Design review: a nanobody against a Rad52/22 family double-strand break repair protein

Target, Rad52/22 family double-strand break repair protein (possibly one domain of it): MAERKAKTDVPEKDNQEEKQEEKEVQQTLSDKIVNIRTLRANEIECRIGTINEKGCTLLLYKDARVDMRLLDEVFGPMNWKRDHEVVNGNLFCTISIYDEKKKEWVSKQDVGTESNTEKEKGQASDAFKRAGFNWGIGRELYSAPFIWVKLEPNEIFKSTSGKCSTYTKFSVSEIEYDENREVSKCIIVDNNGVIRYQFPIPKEKKSEKTQQNSSVFSGKQLKEAIDEVKVCKSRAEVNAVWKKYAAMQNNLEFKNEIQTMCKRFPK
Starting binder, a nanobody of 116 residues: EVQLVESGGGLVQAGGSLGLSCSASGLTFSALVMGWYRQAPGKQREFVARIFIDGDTRYADTVKGRFTISRDNAKNTVYLQMNSLKPEDTAVYYCSSMDLPPEEYWGQGTLVTVSS

The two are predicted to dock like this:
Amino acid sequence: MAERKAKTDVPEKDNQEEKQEEKEVQQTLSDKIVNIRTLRANEIECRIGTINEKGCTLLLYKDARVDMRLLDEVFGPMNWKRDHEVVNGNLFCTISIYDEKKKEWVSKQDVGTESNTEKEKGQASDAFKRAGFNWGIGRELYSAPFIWVKLEPNEIFKSTSGKCSTYTKFSVSEIEYDENREVSKCIIVDNNGVIRYQFPIPKEKKSEKTQQNSSVFSGKQLKEAIDEVKVCKSRAEVNAVWKKYAAMQNNLEFKNEIQTMCKRFPK
Amino acid sequence: EVQLVESGGGLVQAGGSLGLSCSASGLTFSALVMGWYRQAPGKQREFVARIFIDGDTRYADTVKGRFTISRDNAKNTVYLQMNSLKPEDTAVYYCSSMDLPPEEYWGQGTLVTVSS
């Protein structure tokens, strides 16, 4: 009951415009889950997925306390609530958020799974996080890239059964999202702050692969290559310059100059 | 637990179409976020398409408008319809599932080769 005296006396015309704008905003937010902000780097944790003698995959996730902090931040601690109910032996969590414009509670729920010796706590936390995903909390984590991290031999330990493990710890140093709330940048560091993974993958590190090397050169190097093309006196010289500057073969300016000279010196 | 099996891969000419499917077993399929990834020789595995439990979909920019992901919960199957195929689409295509991050599962992959 935060704002009472203005609504009863507002002209009907103004009320209709406010309702239409409010309805459009609500529909947009519910369609895109735009109300709820994306996760910060320090709210995302890394878990090792698969691990072998060459490296491991990393999986990004969050814990339930991030969900609670986000609900408090976005909606206010008095404008959301959670309820737990056992239905046919399964623990459900309902998250209800107050829609101040419609003056009603909107609810979304999900079921938790049993875990370990703390079954009831684990199941309640799991149900809460699942209900949070139904509200869009942390859905961007499904857009995380496939993360592979090379491990050095001294980071890898084998059990007696031959299973590999590591004590190396990983954290998200930076994360960014595009207009569709999809992960567009992700930097992961180890416990010494050393970068172990970058998304997008830096093109300079693919020096021996055909596609990525064509873009690694300076503007000065490009000018030198183009100047060399321009002084060619035969098709053989043009072909030699093309091969000499293999890194520039996908550059449009270089390609155009080569093609121009090829026309001047037909085979 | 969860077992994902891709099928439908093969050789197709550029401009052609191919439909992939992925059968899931082990868990409640309707509760899984399903997706497709691909890995070309010498490259990292990359995202192709994702379908959420509510039917919402996402696509990589490189396939948007050409590929369609869909699911049939009664058959525990996710599909990838690939149209207007290009040689750059040549890769091993992997089916993926995710219950609640970080709980993920992968199939063994199916090879798609697009000839020029």

Residues are numbered sequentially along each chain as shown. Every structure here is a computed model, and whether a change helps or hurts binding is likewise a computed prediction that no experiment has tested.

In the starting model, the binder sits over a target helix whose exposed face mixes charge and grease: K129, R130, F133, R139 and Y142. Y142 is the hub, touched by binder residues V33, R50, F52, M98 and P101. Around it, the binder's D99 pairs with target R130, its D54 with R139, and its R58 with E182. To one side lies a strand surface made of target R47, L59 and Y61, met by P102, E103 and E104 near the end of CDR3. Binder framework residues R45 and W106 rest on target F146. Each round below is compared with the template, meaning the best design so far.

1. The first replacement is M98->Y, in CDR3. M98 lies against target Y142, a contact between a flexible, greasy side chain and an aromatic ring. Predicted binding is much reduced, and the template stays as it is. The model no longer places Y98 reliably, so there are no new contacts to read. Tyrosine's bulkier, more rigid ring may be hard to fit where methionine sat.

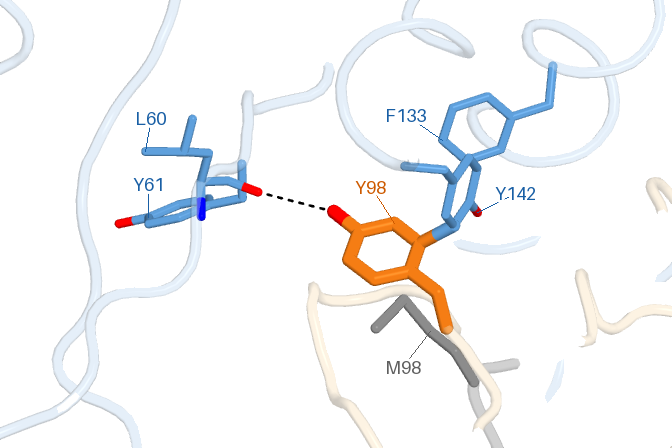
Binder M98->Y, with the old side chain in gray, the new one in orange and target residues L60, Y61, F133 and Y142 in blue. Only one of the repeated predictions is pictured each time, with dashes for its possible hydrogen bonds; the text goes by what most predictions agree on, which may be fewer bonds.

2. Next comes R58->K, in CDR2. R58 packs against target E182 and forms a salt bridge with it. The variant is far inferior by the score, so R58 remains. No dependable placement of K58 emerges. Lysine keeps the positive charge, so loss of charge cannot be the explanation, and the contacts offer no other.

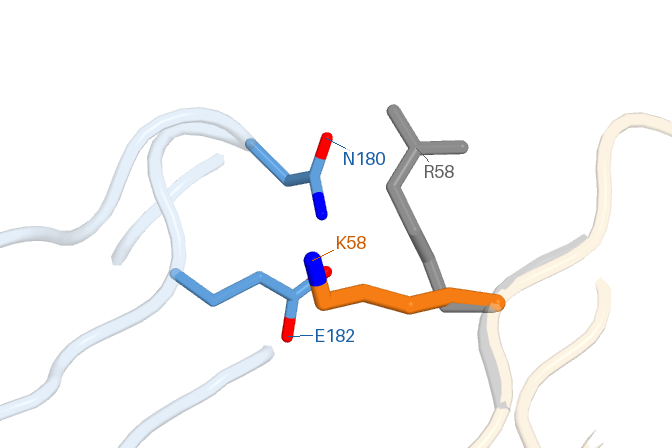
Binder R58->K laid onto the earlier design's pose, with target residues N180 and E182.

3. Round 3 tries L100->Y, in CDR3. L100 packs on target K129, R130 and F133, covering the greasy parts of that helical face. The change is predicted to weaken binding, plainly though not drastically, and it is dropped. Y100 has no trustworthy position in the model. A larger side chain with a polar hydroxyl may suit this spot less well than compact leucine.

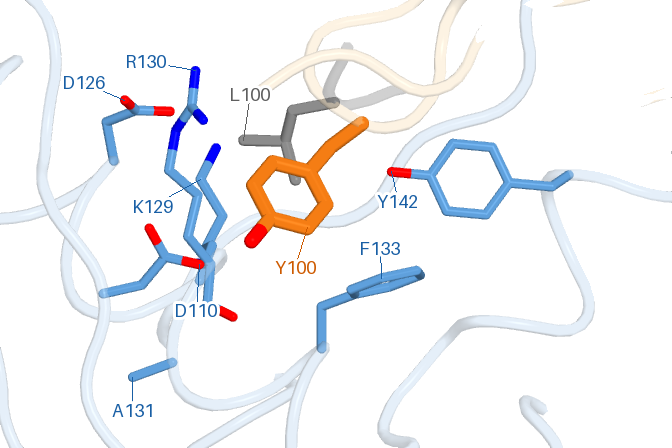
Binder L100->Y beside target residues D110, D126, K129, R130, A131, F133 and Y142.

4. Two replacements arrive together: R58->S + P102->E. R58 holds target E182 through packing and a salt bridge, while P102 in CDR3 packs on target R47, L59 and Y61. The pair is predicted to bind more tightly, and both changes enter the template. S58 now hydrogen-bonds to E182. E102 packs on R47 and Y61 and adds a salt bridge with K129, while binder D56 gains one with R139. Binder E103 hydrogen-bonds to target S115 but sits near the like charge of D126. An acidic side chain plausibly suits the basic patch of R47 and K129, though this round cannot divide the credit.

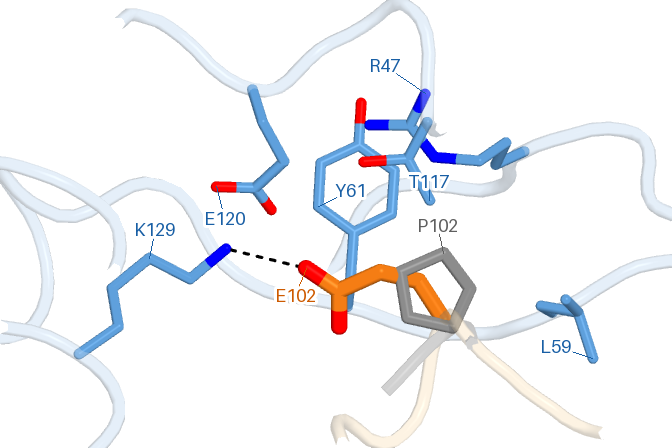
Binder P102->E among target residues R47, L59, Y61, T117, E120 and K129.

5. The next pair is R50->S + L100->T. R50, in CDR2, hydrogen-bonds to the backbone of target Y142 and packs on Y142 and S143; L100 now packs on R130 and F133. By the score this double variant is far inferior, and neither change is kept. Both new side chains lack a confident placement. Each is smaller than the one it replaces, so lost reach and lost greasy surface may both matter, but the two effects cannot be separated.

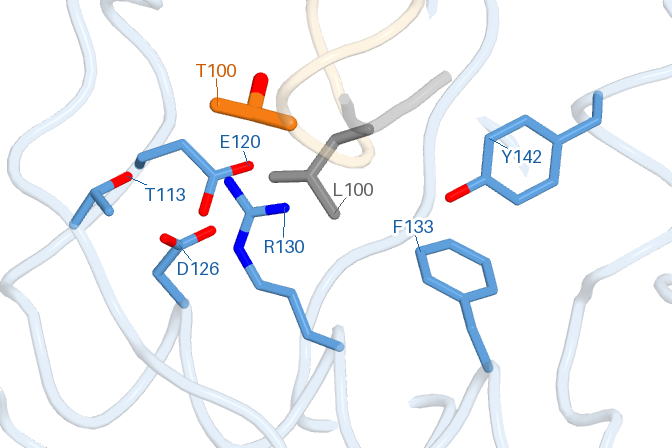
Binder L100->T laid onto the earlier design's pose, with target residues T113, E120, D126, R130, F133 and Y142.

6. M98->Y returns, this time on the template carrying S58 and E102. M98 still packs on target Y142. Binding is again predicted to be much weaker, and methionine stays. Y98 is once more left without a reliable pose. The altered surroundings do not rescue it, which fits the idea that a rigid aromatic ring is poorly accommodated here.

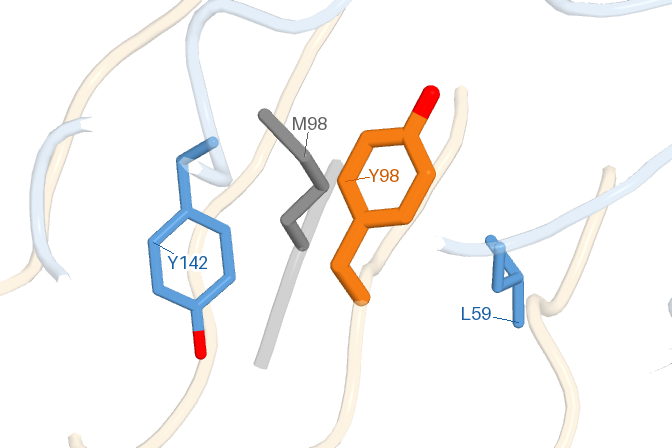
Binder M98->Y on the updated template, with target residues L59 and Y142.

7. Round 7 reverses a charge with E102->K. E102 packs on target R47 and Y61 and pairs with K129. The replacement is predicted to weaken binding, and the template keeps E102. The whole pose shifts: K102 has only faint contact with T113, S115 and D126. Binder S58 loses its hydrogen bond to E182, D99 its backbone hydrogen bond to Y142, and P101 its packing on F133. The backbone of binder A31 gains a hydrogen bond to R130, while D99 ends up near the like charge of D126. Repulsion between lysine and the basic R47 and K129 is a likely cause.

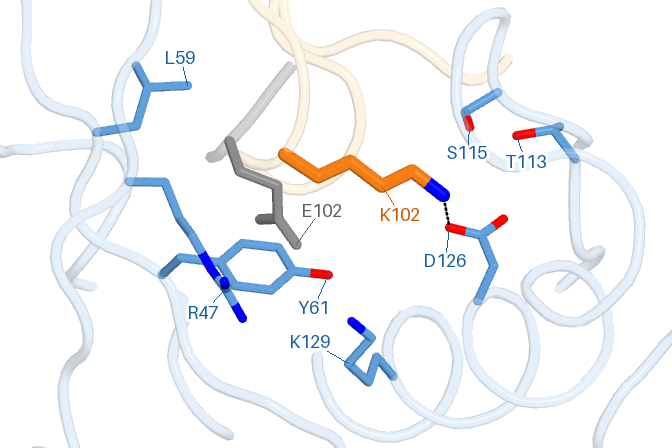
Binder E102->K near target residues R47, L59, Y61, T113, S115, D126 and K129.

8. Here F52->Q + P101->M are tried together. F52, in CDR2, packs on target R139 and Y142; P101, in CDR3, packs on F133, L141 and Y142. Predicted binding drops sharply, and both original residues stay. Neither new side chain is confidently placed. Glutamine gives up an aromatic surface for a polar one, which may hurt beside Y142, but the share owed to P101->M is unknown.

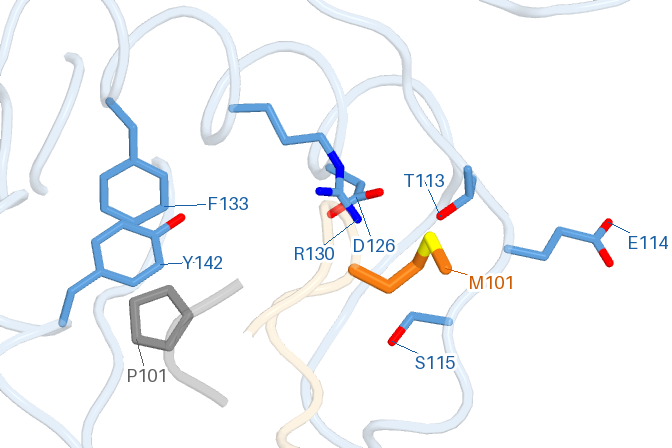
Binder P101->M laid onto the earlier design's pose, with target residues T113, E114, S115, D126, R130, F133 and Y142.

9. E102->A trims the same acidic side chain back to a methyl group, removing the means to pair with target K129 and much of the surface that packs on R47 and Y61. The variant is predicted to bind far more weakly, so E102 is retained. A102 has no pose worth reading. Because alanine brings no repulsive charge, the result suggests that the glutamate itself contributes.

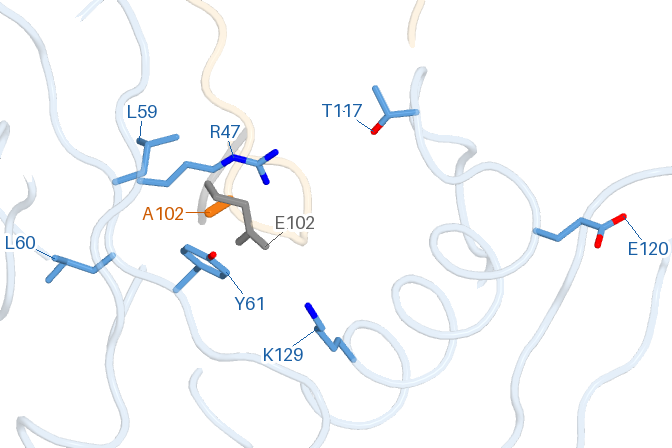
Binder E102->A near target residues R47, L59, L60, Y61, T117, E120 and K129.

10. V33->Q + E103->Q changes CDR1 and CDR3 at once. V33 packs on target Y142; E103 hydrogen-bonds to S115 while lying near the like charge of D126. The score puts the pair far below the template, which is left alone. Neither glutamine is positioned with confidence. Placing a polar side chain against Y142 may be costly, yet the pairing leaves the effect of E103->Q unresolved.

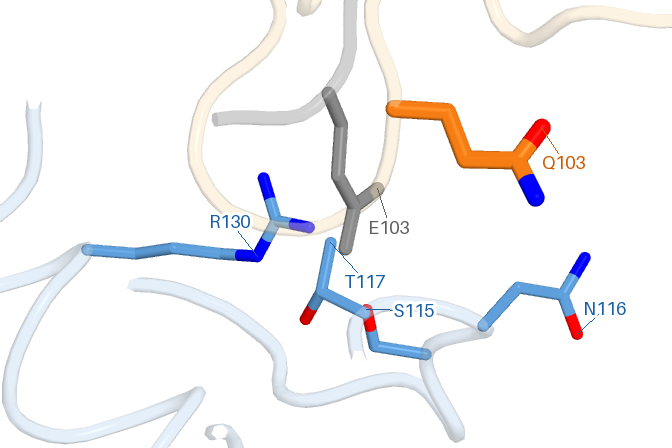
Binder E103->Q laid onto the earlier design's pose, with target residues S115, N116, T117 and R130.

11. In round 11, E104->Q changes a CDR3 residue that packs on target L59. The variant is superior by the score, and Q104 joins the template. Q104 still packs on L59, while neighboring E103 loses its hydrogen bond to S115. The replacement removes a negative charge that had no listed partner, but the contacts do not really explain the gain.

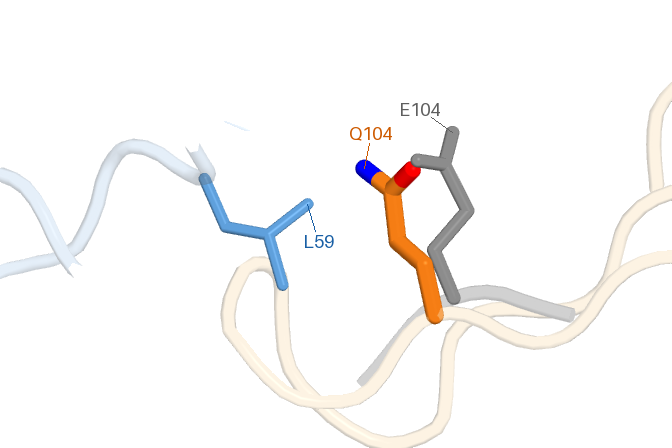
Binder E104->Q against target residue L59.

12. R50->T tests CDR2 position 50 by itself. R50 hydrogen-bonds to the backbone of target Y142 and packs on Y142 and S143. Predicted binding is greatly reduced, and arginine is kept. T50 preserves a hydrogen bond to the Y142 backbone but not the packing. Elsewhere, binder Y37 hydrogen-bonds to the backbone of A144, F47 packs on S143, and D61 comes near the like charge of D178. The shorter threonine probably covers too little of the surface that arginine reaches.

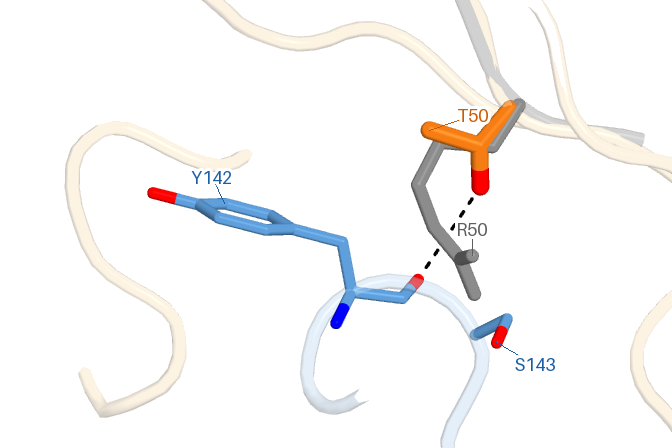
Binder R50->T, with the old binder laid onto the new pose, beside target residues Y142 and S143.

13. M98->S + P101->G shrinks two CDR3 residues. M98 packs on target Y142, and P101 on F133, L141 and Y142. This combination is predicted to bind much more weakly, and the template does not change. Neither position gives a confident pose. Both replacements strip away nonpolar surface facing Y142, a reasonable explanation for the pair but not for either one alone.

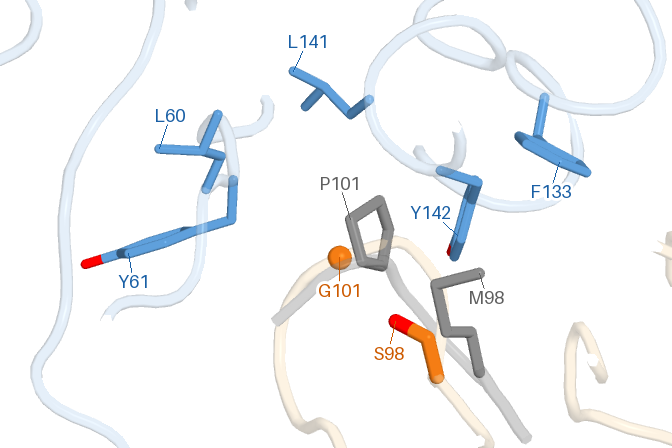
Binder P101->G and M98->S near target residues L60, Y61, F133, L141 and Y142.

14. P101->S then examines position 101 singly. P101 packs on target F133, L141 and Y142. The serine variant is far inferior by the score, and proline remains. The model does not settle on a position for S101. A small polar side chain is probably a poor match for this largely greasy surface.

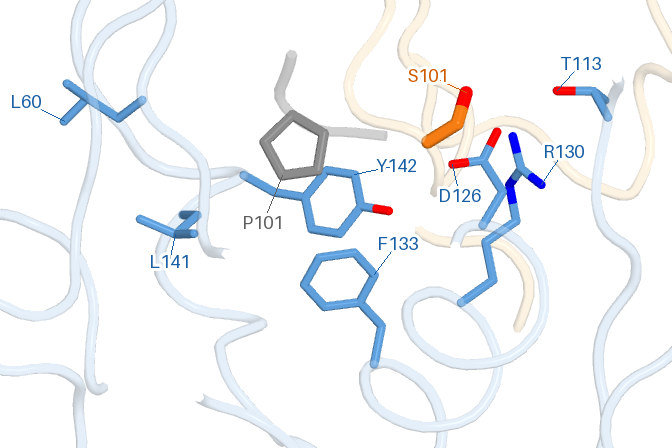
Binder P101->S laid onto the earlier design's pose, with target residues L60, T113, D126, R130, F133, L141 and Y142.

15. R50->M keeps a long side chain at position 50 but removes its charge. R50 hydrogen-bonds to the backbone of target Y142 and packs on Y142 and S143. The change is predicted to weaken binding severely, so R50 stays. M50 lacks a confident placement. Methionine cannot supply arginine's side-chain hydrogen bond, which suggests that length alone is not enough.

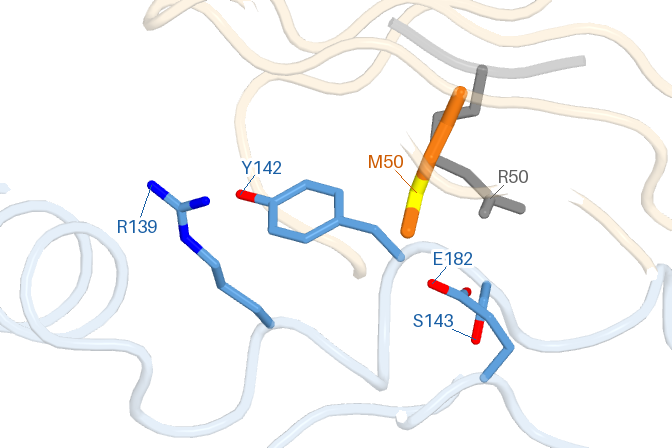
Binder R50->M near target residues R139, Y142, S143 and E182.

16. F29->R moves to CDR1, where F29 makes no steady contact with the target. It is predicted to strengthen binding, and R29 is carried forward. R29 packs on target V111, binder L32 now packs on F133 and Y142, and binder R50 gains a salt bridge with E182. In exchange, R50 loses its packing on Y142, and both L100 and P101 lose theirs on F133. A long side chain that reaches the target may serve better than one making no steady contact, although the wider rearrangement could matter as much.

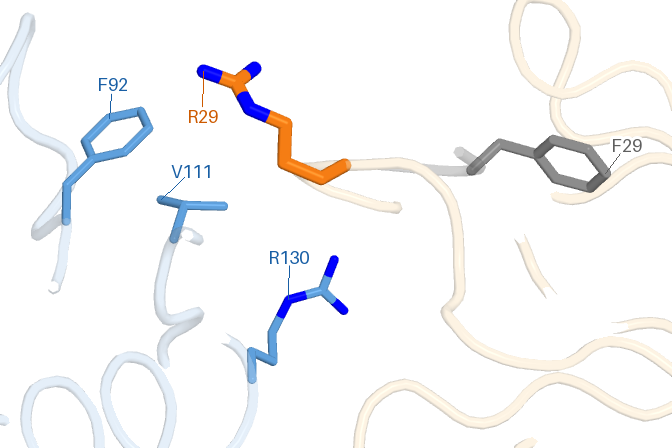
Binder F29->R, with the old binder laid onto the new pose, near target residues F92, V111 and R130.

The best design overall carries F29->R, R58->S, P102->E and E104->Q, and its predicted binding is far better than the start's: EVQLVESGGGLVQAGGSLGLSCSASGLTRSALVMGWYRQAPGKQREFVARIFIDGDTSYADTVKGRFTISRDNAKNTVYLQMNSLKPEDTAVYYCSSMDLPEEQYWGQGTLVTVSS

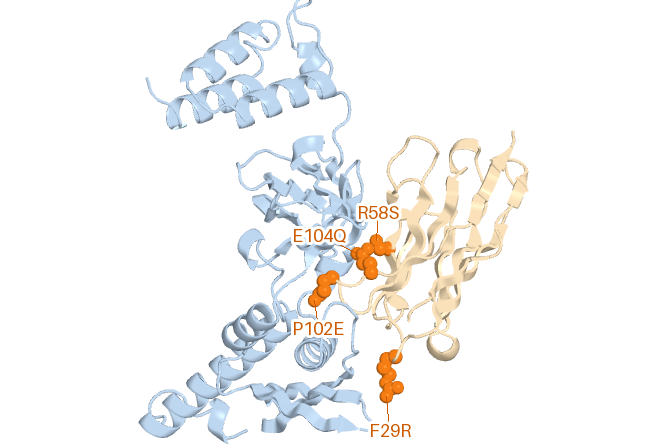
The whole final complex, with the target in pale blue, the binder in pale orange and the side chains that differ from the start as orange spheres.

What the predictions favor is a binder that closes around target Y142 with snug, mostly nonpolar side chains and sets charges around the rim. At position 98, methionine is favored: tyrosine fails twice, and serine fails alongside a change at 101. Proline is favored at 101, where serine alone is much worse. Leucine is favored at 100 over tyrosine, with threonine tested only in a pair. V33 and F52 also touch Y142, and polar glutamine looks unpromising at both, though each was tested only with a second change.

Position 50 favors arginine, which combines reach, charge and hydrogen bonding to the target backbone; neither threonine nor methionine substitutes for it. Position 102 favors glutamate, facing the target's basic R47 and K129. Lysine and alanine both do worse there, so avoid positive charge and avoid trimming the side chain. D54 and D56 meet R139, and D99 meets R130, so these acids are sensible to keep, though none was varied.

At 58, facing target E182, serine belongs to an improved pair and lysine does badly in the starting design, but serine's own share is unknown. Glutamine is favored over glutamate at 104, beside L59, and arginine over phenylalanine at 29, near V111. E103 remains an open question: it lies near the like charge of target D126, and its only replacement was tested together with V33->Q.